The target is a bacterial DUF2241 domain-containing protein.

Target sequence: MMAGIKDLNELLNSMQPELVDEAFVFCSVAGRLEQYLQLEPIATFKEPEGITLVLTKDKADEAGLNYEGVFRQITLTVHSSLQAVGLIAAVSTKLASKGISANVIAAYYHDHIFVSLEQAEQALLALKKLSNESIF

Starting minibinder sequence: QKELTDEELKKLAKELLKEHKEEFKEILKNGEQSPVGKVVKLGDDLYANIALYEENGEVTVLFTFAFGDNLYFVAAVMTKEEFLQ

All structures and outcomes here are computed, with each effect judged by comparing predicted interfaces rather than by measurement.

## Round 1: positions 36, 47, 64

When V36→F/Y47→S/T64→L is introduced into the binder, the predicted complex is weaker. In the starting design's strands, V36 rests on the target's helical V85, I88 and A89, Y47 on its S97, and T64 on its T93. The variant cannot be placed reliably. Phenylalanine and leucine may crowd the helix, while serine may fall short of it.

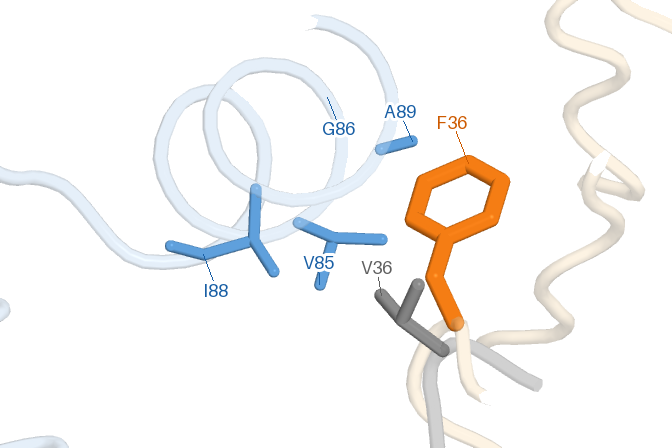
V36→F near target V85, I88 and A89, with the old side chain gray, the new one orange and the target blue. Throughout, dashed lines are the polar contacts of just the one model drawn; a bond that most other predictions lack is treated as absent in the text.

## Round 2: positions 64, 75

The T64→V/A75→E variant's predicted affinity, compared with the starting design's, is much higher. Valine replaces threonine's hydroxyl with a methyl, keeping target T93 and adding A89, so a nonpolar group of similar size seems to suit this spot. E75 reaches target I5, where alanine had no stable contact. Both mutations are carried forward, and their contributions cannot be separated.

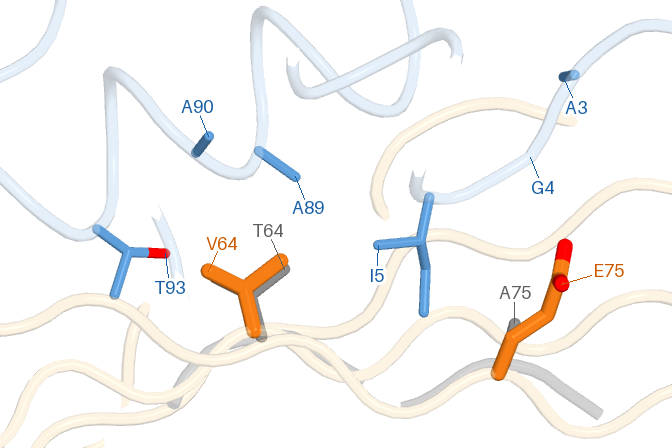
T64→V and A75→E beside target I5, A89 and T93.

## Round 3: positions 35, 47, 62

If P35→N/Y47→K/L62→Q is introduced, the predicted verdict is severe impairment relative to the best design so far. No dependable pose emerges. Binder P35 had no lasting contact, but lysine removes the ring lying on target S97, and glutamine brings an amide where L62 grazed target I5, L8 and G86. Polar groups may suit these surfaces poorly.

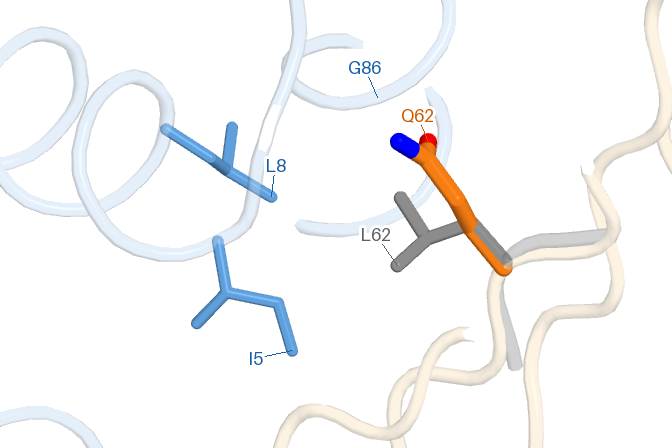
L62→Q near target I5, L8 and G86.

## Round 4: positions 48, 66, 70

With A48→Q/A66→L/N70→T, predicted binding gets worse. Binder L66 packs against target T93 and K94, T70 keeps target F136, and Q48 loses alanine's faint touch on T93. Meanwhile, binder V64 leaves T93, and D69 loses its hydrogen bond to target K94 and salt bridge with K98. The larger leucine may gain its contacts by displacing its neighbours.

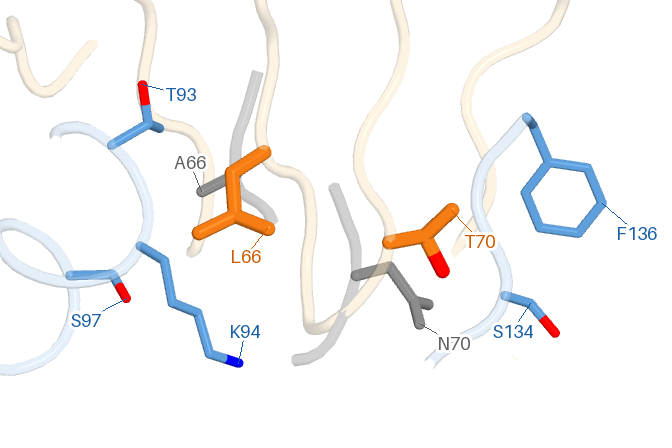
A66→L and N70→T beside target T93, K94 and F136.

## Round 5: positions 35, 69

When P35→R/D69→R is introduced, the modelled complex is far weaker, and its arrangement is uncertain. D69, in a binder loop, had paired with target K98 and hydrogen-bonded to K94. Arginine puts a positive charge beside these lysines, so repulsion is plausible, although replacing the binder's P35 may also contribute.

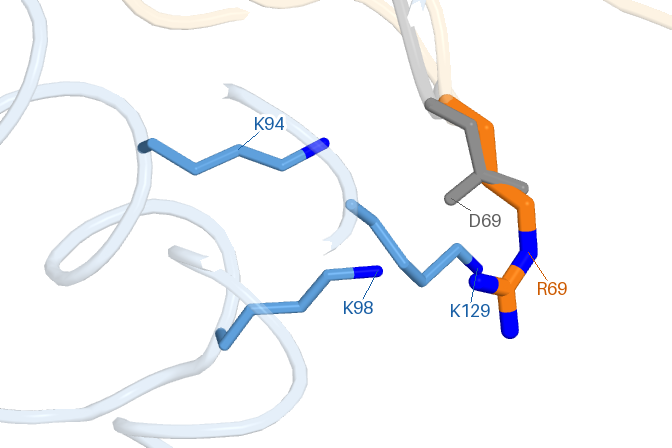
D69→R near target K94, K98 and K129.

## Round 6: positions 39, 51, 55

The V39→T/A51→P/E55→L variant's expected affinity is lower than that of the best design so far. Binder loop residue 39 keeps target T93 and A96 but loses S92. P51 shifts from target V85 to A89, and L55 gives up target M1. Proline lacks a backbone NH, so it may disturb the strand at position 51.

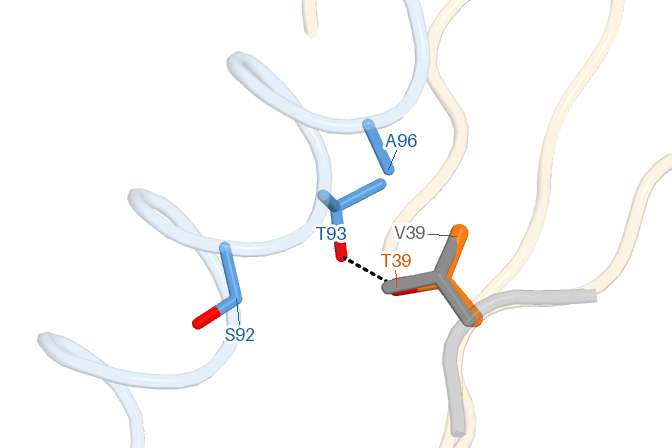
V39→T beside target S92, T93 and A96.

## Round 7: positions 49, 75

If N49→Y/E75→F is introduced, binding is predicted to suffer badly. Binder N49 had brushed target A89, S92 and T93, while E75 lay against target I5. The variant has no trustworthy pose, but either aromatic ring might be too bulky for its site.

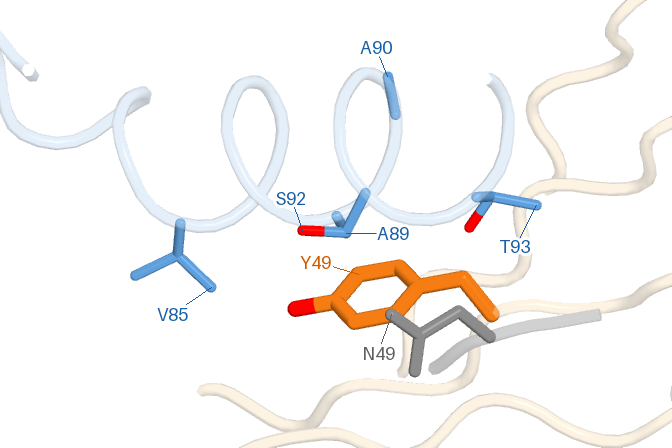
N49→Y near target A89, S92 and T93.

## Round 8: positions 34, 62, 73

As for S34→A/L62→A/F73→Y, predicted binding stays about where it was. The alanines surrender only marginal contacts. Binder Y73 exchanges target L12 and A90 for M2, retaining I5, L8, I135 and the backbone hydrogen bond with F136. Binder V64 picks up target A90 as E75 loses I5, so gains and losses may cancel. These mutations are not kept.

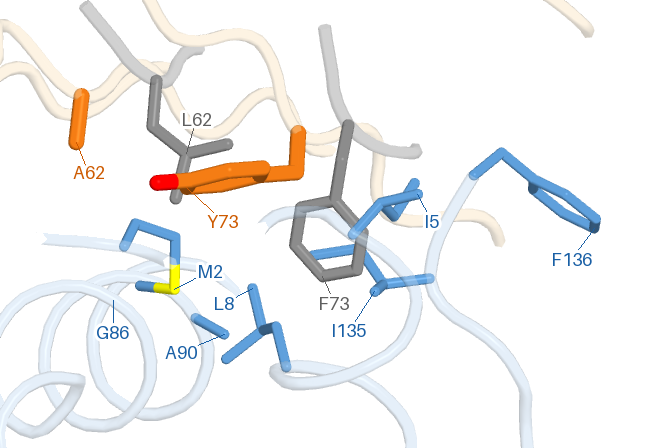
F73→Y and L62→A among target M2, I5, L8, I135 and F136.

## Round 9: positions 39, 47

When V39→H/Y47→H is introduced, the predicted complex is much weaker and has no reliable geometry. Binder V39 had covered target S92, T93 and A96, with Y47 nearby on S97. Histidine's polar ring may replace these packing surfaces poorly.

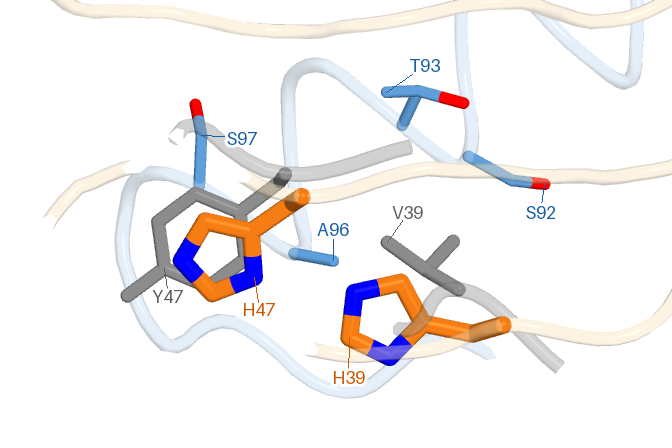
Y47→H and V39→H near target S92, T93, A96 and S97.

## Round 10: positions 64, 66, 75

The V64→A/A66→Q/E75→Q variant's computed affinity falls far below that of the best design so far, and its placement is unresolved. Alanine removes the methyl groups facing target A89 and T93, possibly leaving a gap. The glutamines add bulk near target S97 and remove a charge near I5, so no single cause stands out.

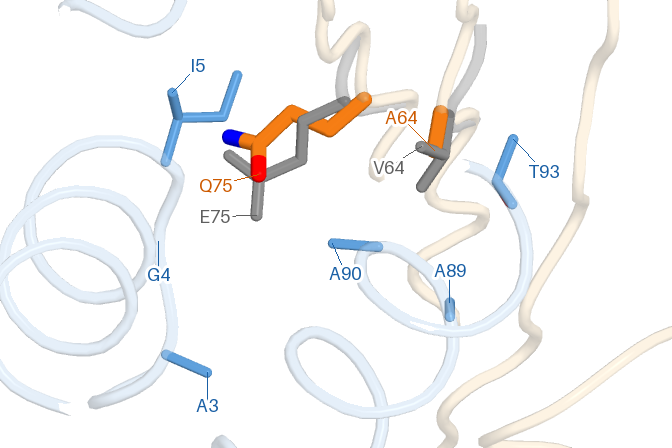
E75→Q and V64→A near target I5, A89 and T93.

## Round 11: positions 47, 53

If Y47→D/Y53→K is introduced, the predicted result is a large impairment. The binder's tyrosines had packed against target S97 and M1, respectively. No convincing pose is found, perhaps because broad rings give way to charged groups that are costly to bury.

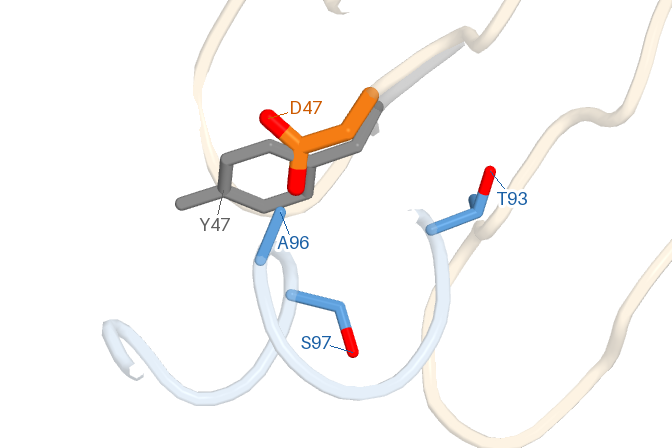
Y47→D near target T93, A96 and S97.

## Round 12: positions 39, 73

With V39→P/F73→A, modelled binding gets better. Proline retains target S92, T93 and A96 and may stiffen the binder's loop. A73 sheds target L8, L12 and A90 but keeps its backbone hydrogen bond with F136.

Binder N49 now hydrogen-bonds to target S92, L62 packs on G86, and V64 gains A90, suggesting a closer fit against the helix. This comes despite binder D69 losing its salt bridge and E75 losing target I5. Both mutations are carried forward.

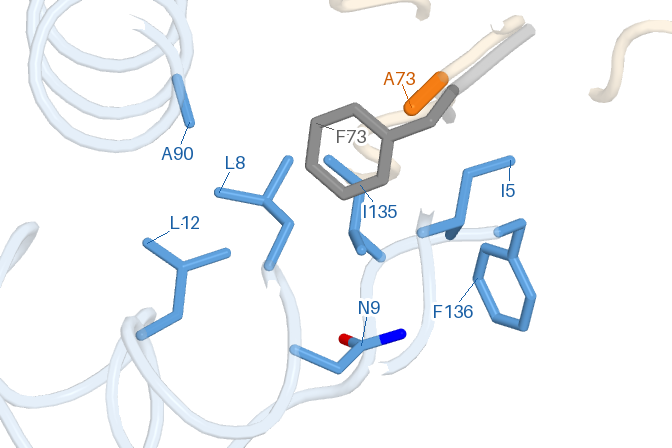
F73→A beside target I5, L8, L12, A90, I135 and F136.

## Round 13: positions 35, 58, 76

When P35→A/E58→K/A76→V is introduced, the predicted complex is tighter. Direct contacts do not explain this: binder A35 only skims target V85, while K58 and V76 make no persistent contact. The effect may be indirect, since binder V36 trades target V85 for I88, Y53 gains Q83 and E75 gains G4, while L62 and A73 lose some packing. All three mutations are retained.

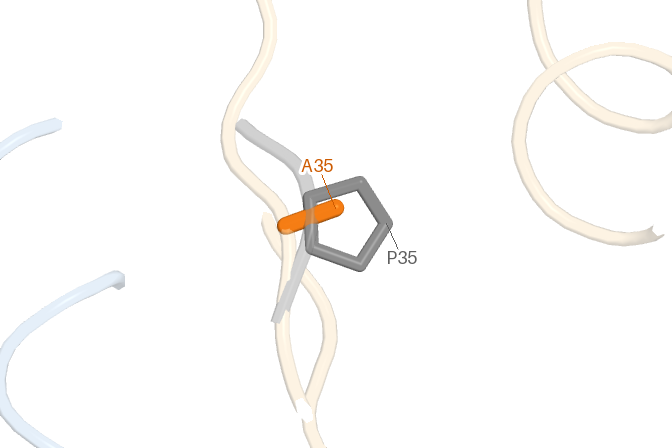
P35→A, with no target residue close enough to be drawn.

## Round 14: positions 39, 62

The P39→A/L62→R variant's predicted affinity is far lower than that of the best design so far, with no credible pose. Alanine offers less surface to target S92, T93 and A96 and may loosen the loop. Arginine brings a long, charged chain where leucine grazed target G4 and G86.

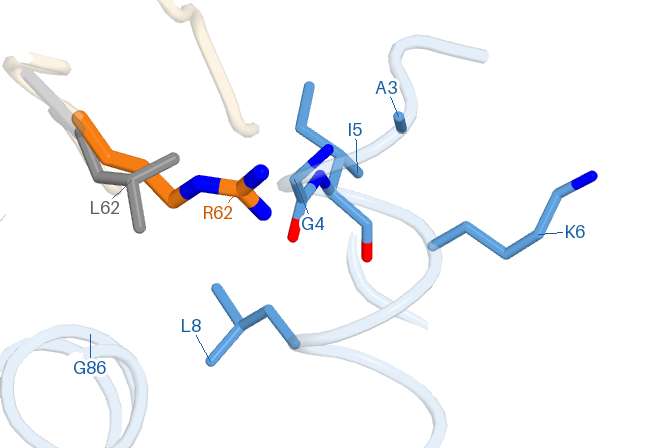
L62→R near target G4, I5, K6 and G86.

## Round 15: positions 34, 70

If S34→F/N70→V is introduced, the predicted verdict is essentially no change. Binder F34 adds target L82 to its V85 contact, V70 keeps target F136, and D69 gains a salt bridge with target K94. These extra contacts bring no clear benefit, and the mutations are set aside.

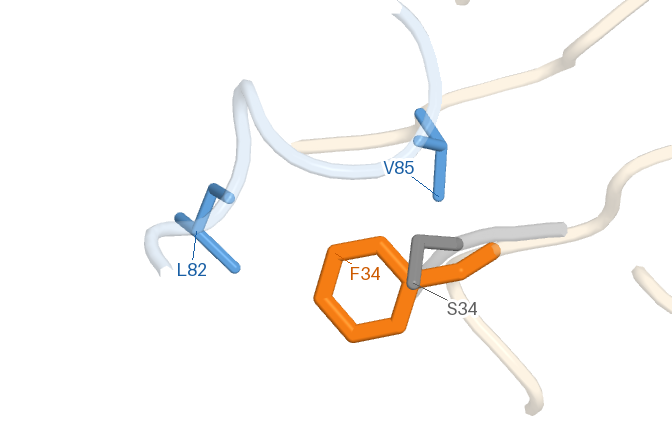
S34→F beside target L82 and V85.

## Round 16: positions 47, 62

Finally, with Y47→I/L62→Y, expected binding remains about level. Binder I47 keeps target A96 and S97 and adds T93, suggesting that hydrophobic bulk can stand in for the ring. Y62 packs on target G86, while binder A73 loses target I5. Neither mutation is kept.

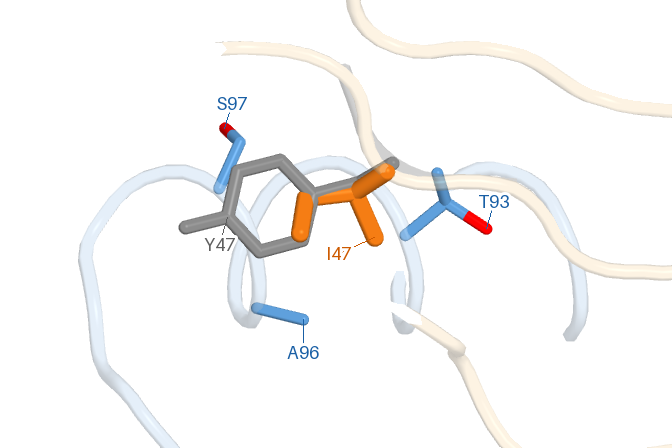
Y47→I beside target T93, A96 and S97.

## What the target wants

The best design overall comes from round 13 and is predicted to bind far better than the start. It carries P35→A/V39→P/E58→K/T64→V/F73→A/A75→E/A76→V.

Final sequence: QKELTDEELKKLAKELLKEHKEEFKEILKNGEQSAVGKPVKLGDDLYANIALYEENGKVTVLFVFAFGDNLYAVEVVMTKEEFLQ

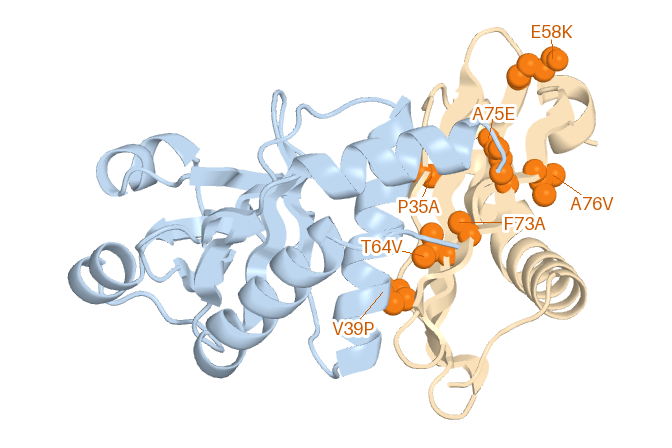
The whole final complex, with the target pale blue, the binder pale orange and the changed side chains as orange spheres.

The predictions favor close, largely nonpolar packing along the target helix from L82 to S97, though mutations always came in groups, so individual preferences are inferred. Binder V36, P39 and V64 supply compact surfaces, A51 and Y53 cover target V85, and position 47 appears to need a large hydrophobic residue such as tyrosine or isoleucine. Binder N49 adds a hydrogen bond to target S92.

Binder L71 and A73 hold target F136 through backbone hydrogen bonds, so position 73 needs no ring. Binder E75 packs on target M2, G4 and I5 and hydrogen-bonds to the G4 backbone.

On the binder, the predictions argue against small or polar replacements at 47, glutamine or arginine at 62, shrinking or enlarging V64, added bulk at 49 or 66, replacing E75, and a positive charge at 69 facing the target's lysines.